Side-chain changes in a nanobody against a TACK group exosome protein

The surface covered by the binder on its target, an exosome protein from the TACK group, spanned helix, strand and loop segments and mixed acidic residues with aromatic and aliphatic ones. The binder was a 121-residue nanobody, numbered sequentially rather than by an antibody scheme. All structures and outcomes came from comparing computed models, not from measurement.

Target sequence: MMKMEISFIVHATEDYDKILNALKNTLGVETRRFSRRDLSGHYGNPLIYCKINLDSRESNTVLTRIRDRLDPIDLQFLKQSIDEYYDRNSLYIRLDKQYLCKGQVKFVITDPIKIVVRNIKLDRLMKILFE

Starting binder sequence: EVQLVESGGGLVQAGGSLRLSCAASGRTGYVGVMGWFRQAPGKERTFVARIAFMTDKTYYADSVKGRFTISRDNAKNTVYLQMNSLKPEDTAIYYCAARYPFSSSGGYDYWGQGTQVTVSS

Predicted complex (target, then binder):
Amino acid sequence: MMKMEISFIVHATEDYDKILNALKNTLGVETRRFSRRDLSGHYGNPLIYCKINLDSRESNTVLTRIRDRLDPIDLQFLKQSIDEYYDRNSLYIRLDKQYLCKGQVKFVITDPIKIVVRNIKLDRLMKILFE
Amino acid sequence: EVQLVESGGGLVQAGGSLRLSCAASGRTGYVGVMGWFRQAPGKERTFVARIAFMTDKTYYADSVKGRFTISRDNAKNTVYLQMNSLKPEDTAIYYCAARYPFSSSGGYDYWGQGTQVTVSS
């Protein structure tokens, strides 16, 4: 059964509640269930590691929210290059925190909202994202 | 705006090895793919290898499979091309290239200036 993990780091200069609200409002994530672990960075600076695990129904909601909010041109290119994001029954995507706070979806590599969708066959994933 | 700087080129005997590096700077947070292309004298630029940052999957031209390895250092925004068992036909200018996950042109948006690799027989 499909599952999703969402995780991210909150840096000292970022607003924890703003990021959680963005996940709730933009992606439909029930954010009360986020685990939180306080960490120290390389120079002793405070960091917050946040993680949530979503079931199959919740995962479907988030994927459809991403599909509906991704620029149509970006969605077309995601479809054409899906093998760069999908490996061994898993989808790997990373979202920009600042765009998410604006209600928008944009992919990023550095300091992301990290999303891993596990246990999903490619044909099912393609139906969710592109149909 | 991404700047790419290649290094590690040079002259090497056939059968030898070289390691190319490509350092990326600027707005690198949106770079989703980096790769290597090469251009031999009088020929068109051709694909060599690429690595997709989301999955770390690697892709190679048939002519270099088993001899070349692309890798990256996540901490340094640097991509490497390890070139082993070099042949005279590998002689070319090697270009580093980068693109966003979703390039509007379907190609690579940023290119380095190139580094010369010369393989003597």

Initially, the binder's CDR1 loop lay against target D96, V108 and I109. CDR2 surrounded target D83 and E84 with polar groups and set its M54 among largely hydrophobic residues, while CDR3 contributed R99 and F102. Each candidate was made from, and compared with, the best design so far (the reference), beginning with this one.

(1) Engineered into the reference, A to E at position 52 loosened predicted binding. Binder A52 had rested against target E84, and the candidate could not be placed reliably. A larger, negative side chain probably suited this acidic neighbour poorly.

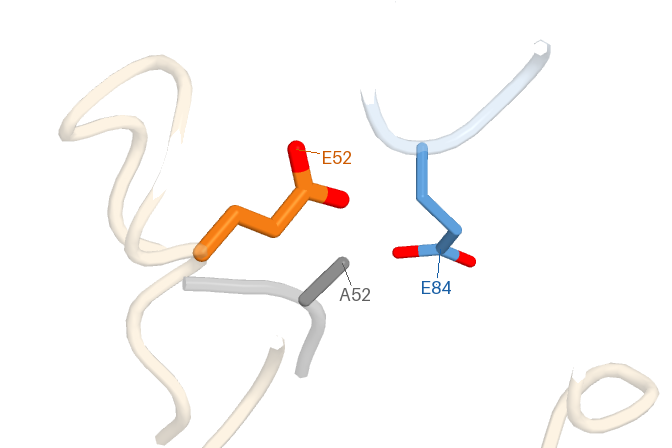
A to E at position 52 beside target E84, with the old side chain gray, the new one orange and target residues blue. Each close-up shows one of several predicted models, with close polar atoms joined by dashes; the text counts only contacts that most of the models share.

(2) Predicted binding after V to T at position 31, F to L at position 53 and P to F at position 101 was much stronger. Binder P101 had only grazed target Y85, whereas F101 packed against target Y85, F107, V108 and I109 and hydrogen-bonded to Y85 through its backbone. Positions 31 and 53 kept their contacts with target I109, and binder M54 exchanged that residue for target Y92. Covering the hydrophobic patch with a ring plausibly helped, although no change was isolated. All three were carried forward.

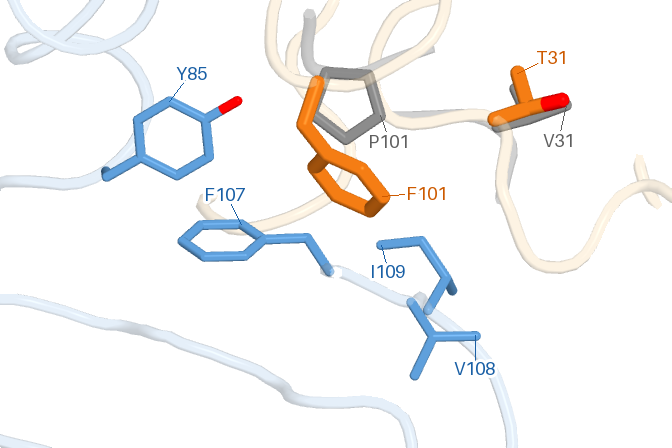
P to F at position 101 and V to T at position 31, with target Y85, F107, V108 and I109.

(3) With Y to H at position 30, Y to K at position 59 and F to Y at position 101, the target was expected to be held far more weakly. Binder Y30 and Y59 had hydrogen-bonded to target D96 and D83, respectively. No dependable arrangement emerged, perhaps because those bonds were disturbed or the added hydroxyl at 101 fitted the hydrophobic patch poorly.

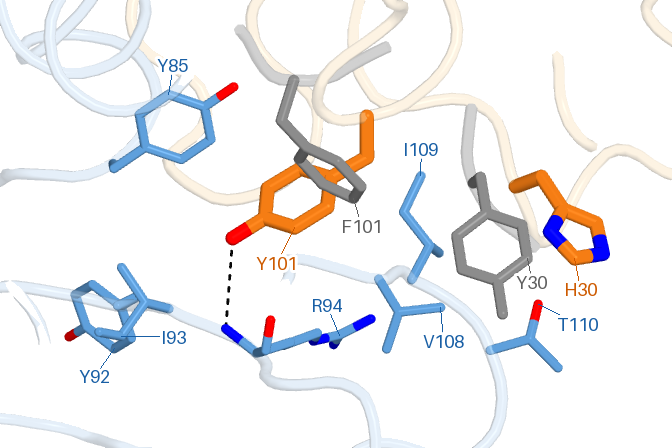
F to Y at position 101 and Y to H at position 30, with target residues including Y85, V108 and I109.

(4) Introduced together, K to S at position 57, Y to M at position 59 and R to P at position 99 greatly loosened modelled binding. Binder K57 had bonded to the backbone of target D83 and Y86, binder Y59 to target D83, and binder R99 had formed a salt bridge with target E84. The candidate's placement was uncertain, conceivably because so much polar anchoring went at once.

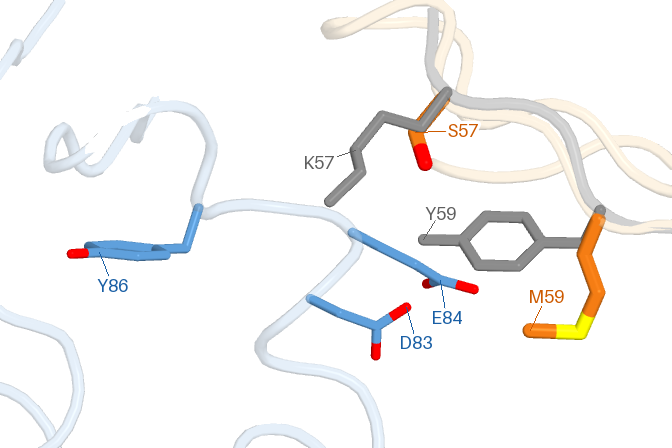
Y to M at position 59 and K to S at position 57, overlaid on the reference pose, with target D83, E84 and Y86.

(5) Computed binding after F to M at position 101 was much weaker. The binder no longer had a well-defined position on the target. Since methionine is also hydrophobic, this single change suggested that the patch around target Y85 and F107 preferred the broad, rigid ring.

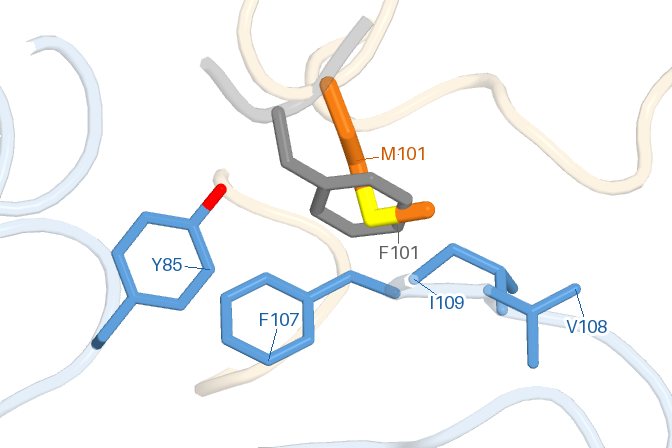
F to M at position 101, with target Y85, F107, V108 and I109.

(6) Had K to V at position 57 and S to L at position 105 been adopted, the predicted hold on the target would have been far weaker. Binder V57 touched target D87 but could not make lysine's hydrogen bonds, and binder L105 merely brushed target F77. The salt bridge from binder R50 to target E84 also disappeared, so polar losses probably outweighed the small nonpolar gains.

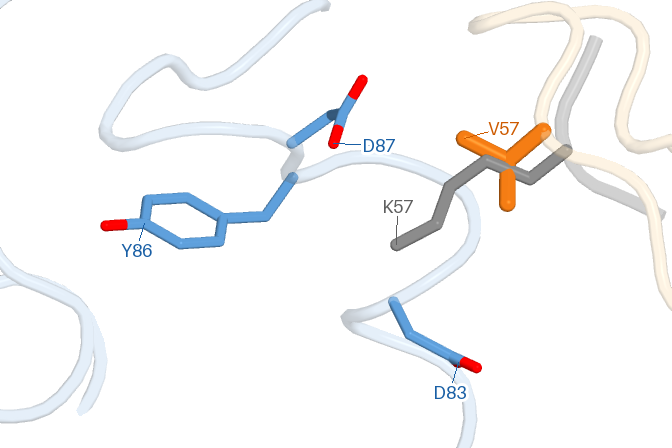
K to V at position 57, with target D83, Y86 and D87.

(7) Built into the reference, F to I at position 101, F to S at position 102 and S to G at position 104 sharply loosened predicted binding. Binder I101 no longer packed against target Y85. Binder F102 had covered target L70, D74, F77, L78 and F107, of which serine reached only D74, and binder G104 made no lasting contact. Lost hydrophobic coverage was the likely cause.

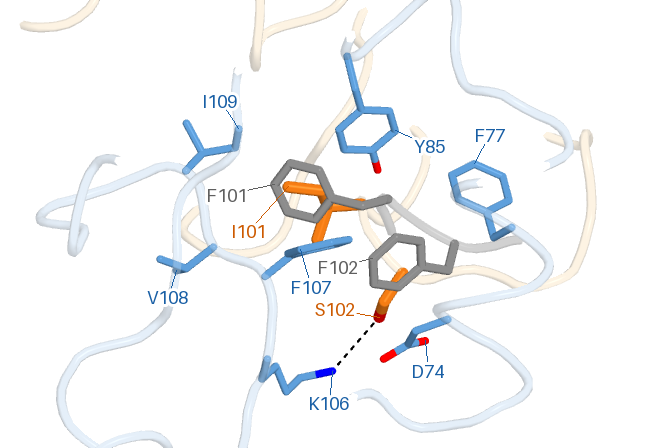
F to I at position 101 and F to S at position 102, with target residues including D74, F77, Y85 and F107.

(8) Modelled binding after G to E at position 29, D to E at position 56 and K to R at position 57 was much weaker. Binder E29 kept its backbone bond to target I109 and added contact with V108, while binder E56 stayed off the interface. Binder R57 bonded to the backbone of target D83 but not Y86. These modest differences did not clearly explain so large a decline.

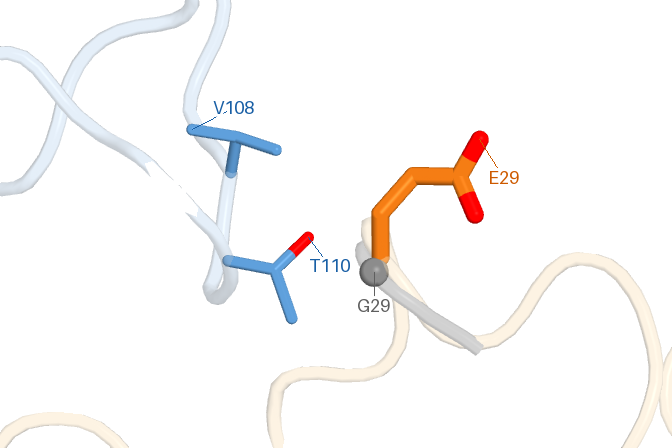
G to E at position 29, with target V108 and T110.

(9) With F to Y at position 101 and S to R at position 104, the target was predicted to be held far more weakly. Binder S104 had only skimmed target F77, and the new contacts could not be trusted. Tyrosine at 101, shared with candidate 3, was a plausible cause but was never tested alone.

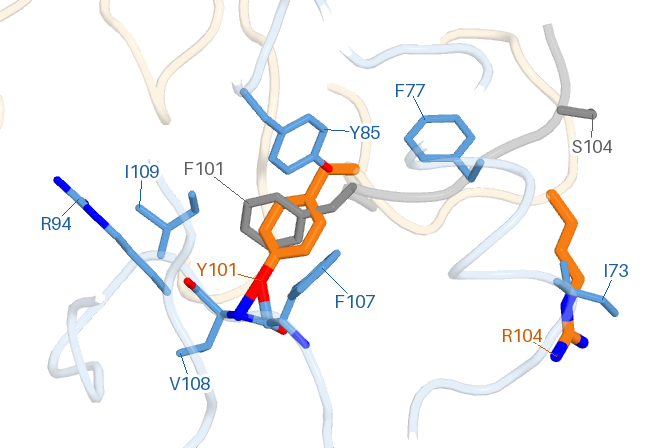
F to Y at position 101 and S to R at position 104, with target residues including F77, Y85 and F107.

(10) On its own, F to T at position 102 loosened computed binding. Threonine retained contact with target D74 but gave up L70, F77, L78 and F107. It was presumably too small and polar to cover this second hydrophobic patch.

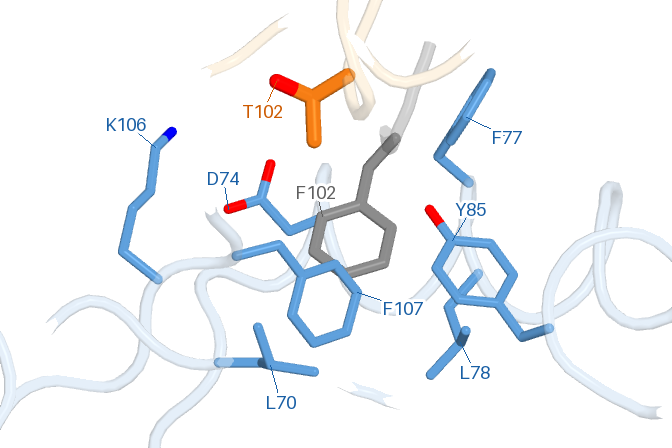
F to T at position 102, with target residues including L70, D74, F77, L78 and F107.

(11) Predicted binding after A to Q at position 52 was much weaker. Glutamine traded contact with target E84 for packing and a hydrogen bond with Y85. CDR3 also gained contacts, but binder M54 lost target Y92 and binder K57 lost its bond to target Y86. Together with candidate 1, this suggested that position 52 had little room for a longer side chain.

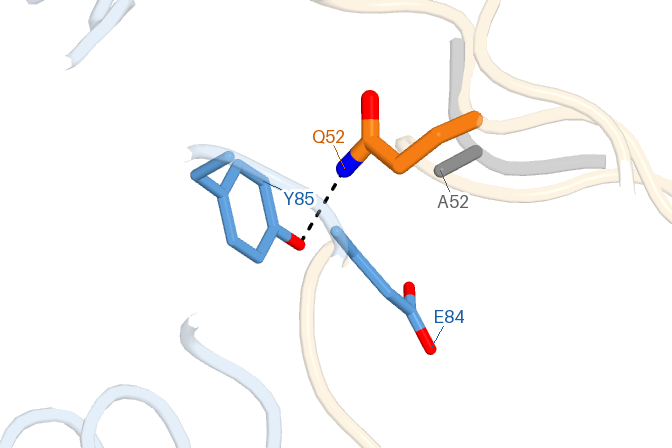
A to Q at position 52, with target E84 and Y85.

(12) With S to K at position 104, the target was expected to be held more tightly. A glancing contact with target F77 gave way to a salt bridge with target D74. That pairing apparently outweighed the loss of binder Y30's packing against target D96 and binder F101's backbone bond to target Y85. This candidate became the reference.

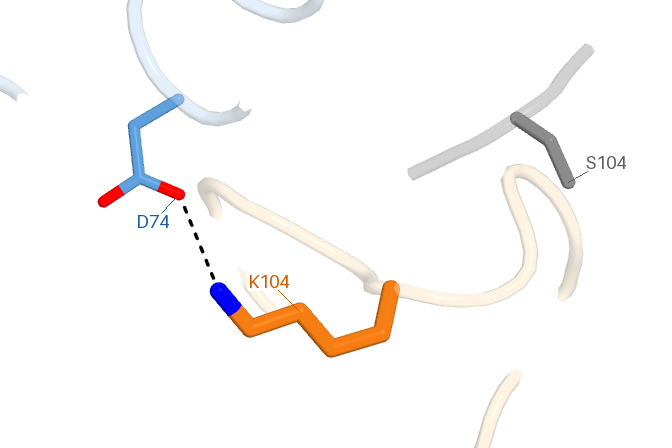
S to K at position 104 beside target D74, with the earlier binder overlaid on the new pose.

(13) Engineered into the reference, R to I at position 50, T to Y at position 55 and F to I at position 101 greatly loosened predicted binding. Binder R50 had paired with the charge of target E84, and binder T55 had bonded to its backbone. No reliable complex resulted, possibly because these interactions were disrupted along with the ring packing at 101.

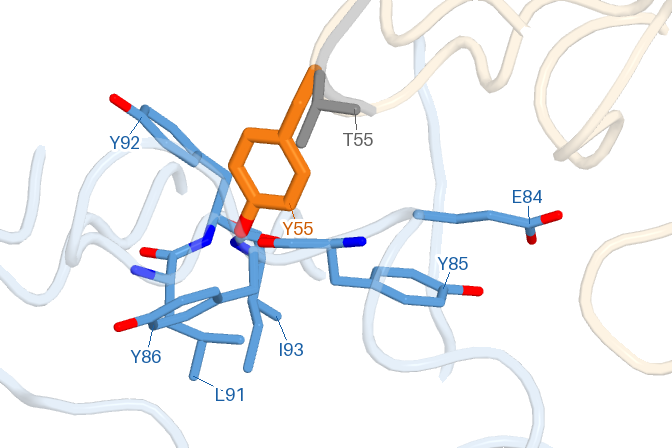
T to Y at position 55, overlaid on the reference pose, with target residues including E84, Y85 and Y92.

(14) Computed binding after Y to R at position 100 and D to Q at position 109 was stronger. Neither binder position contacted the target consistently, before or after. Binder M54 moved from target Y92 to I109, binder K104 gained packing against target F77, and binder T55 lost packing against target E84. The effect seemed indirect, perhaps through loop shape or a more positive charge near an acidic surface. Both changes were carried forward.

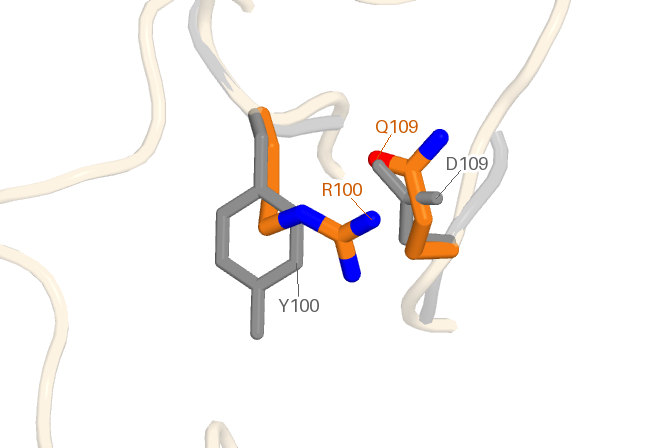
Y to R at position 100 and D to Q at position 109, with no target residue near enough to be drawn.

(15) Had V to N at position 33 and K to F at position 57 been adopted, the modelled hold on the target would have been far weaker. Binder N33 gained a hydrogen bond to target E84, and binder F57 lay against target E84, Y86, D87 and Y92. These additions apparently could not offset losing lysine's bonds to the target backbone, along with the contacts of binder M54 with target I109 and binder F102 with target L70.

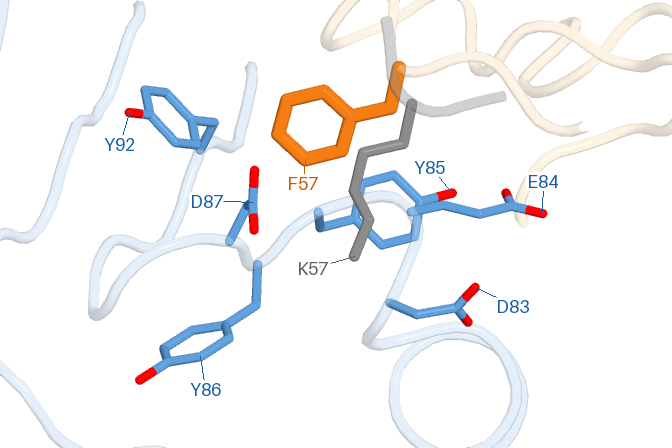
K to F at position 57, with target residues including D83, E84, Y86, D87 and Y92.

(16) Introduced together, K to R at position 57, F to H at position 101 and S to R at position 103 sharply loosened predicted binding. Binder S103 had made only marginal contact with target F77, and the candidate's binding geometry was unresolved. Replacing the more engaged K57 or F101 may have mattered more.

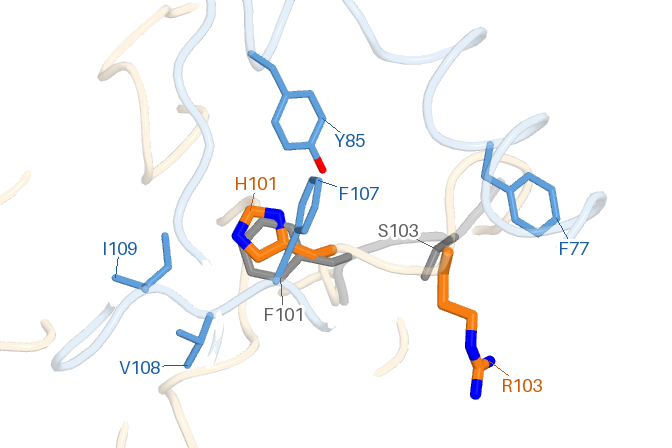
F to H at position 101 and S to R at position 103, overlaid on the reference pose, with target F77, Y85, F107, V108 and I109.

(17) Modelled binding after L to A at position 53, F to S at position 102 and S to F at position 105 was weaker. Binder A53 still touched target I109. Binder S102 hydrogen-bonded to target D74 but left L70, L78 and F107, and binder position 105 lost its backbone bond to target Q80. As in candidate 10, removing the ring at 102 probably contributed.

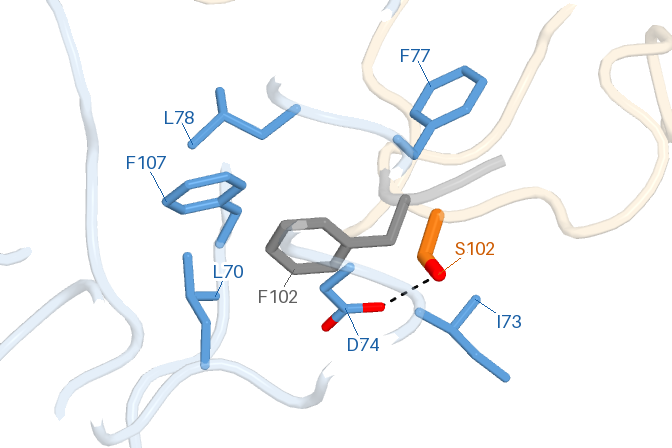
F to S at position 102, with target residues including L70, D74, L78 and F107.

(18) With T to H at position 31 and R to D at position 99, the target was expected to be held far more weakly. Binder T31 had scarcely reached target I109, whereas binder R99 had formed a salt bridge with target E84. The candidate could not be positioned with confidence, plausibly because the charge reversal turned attraction into repulsion.

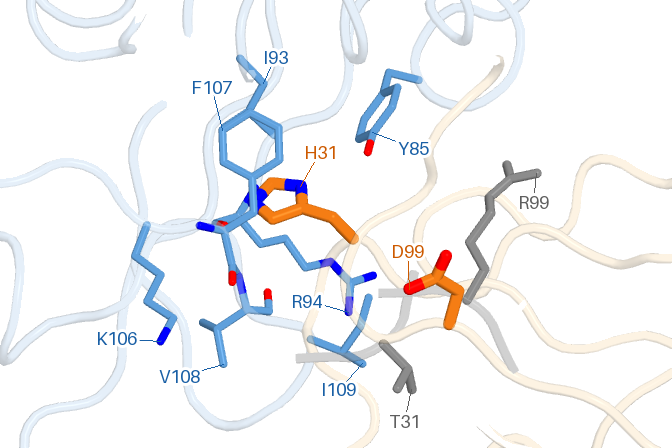
T to H at position 31 and R to D at position 99, overlaid on the reference pose, with target residues including Y85, F107 and I109.

The best design overall was candidate 14, which had a confidently modelled interface and much stronger predicted binding than the start. It carried the new residues T31, L53, R100, F101, K104 and Q109.

Final binder sequence: EVQLVESGGGLVQAGGSLRLSCAASGRTGYTGVMGWFRQAPGKERTFVARIALMTDKTYYADSVKGRFTISRDNAKNTVYLQMNSLKPEDTAIYYCAARRFFSKSGGYQYWGQGTQVTVSS

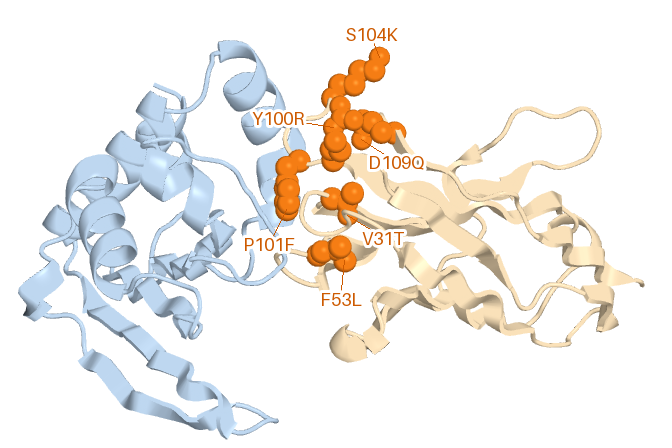
The whole final complex, with the target pale blue, the binder pale orange and side chains that differ from the start as orange spheres.

The predictions favored a binder that covered two adjoining hydrophobic patches and met the nearby acids with positive or hydrogen-bonding groups. Phenylalanine was preferred at binder position 101, against target Y85, F107, V108 and I109, and at 102, against target L70, L78 and F107. Binder Y30, L53 and M54 extended the packing, and the backbone of binder G29 bonded to target I109. On the polar side, binder R50 and R99 paired with target E84, while binder T55, K57 and Y59 supplied hydrogen bonds around target D83, E84 and Y86. Lysine was favored over serine at 104, where it first bridged to target D74 and in the final model lay against F77.

The predictions disfavored longer polar side chains at binder position 52 and removal of the ring at 101 or 102. Every candidate that replaced binder R50, K57, Y59 or R99, or put a more polar ring at 101, also fared much worse, although always alongside other changes. New contacts did not by themselves improve predicted binding when they came at the expense of this arrangement.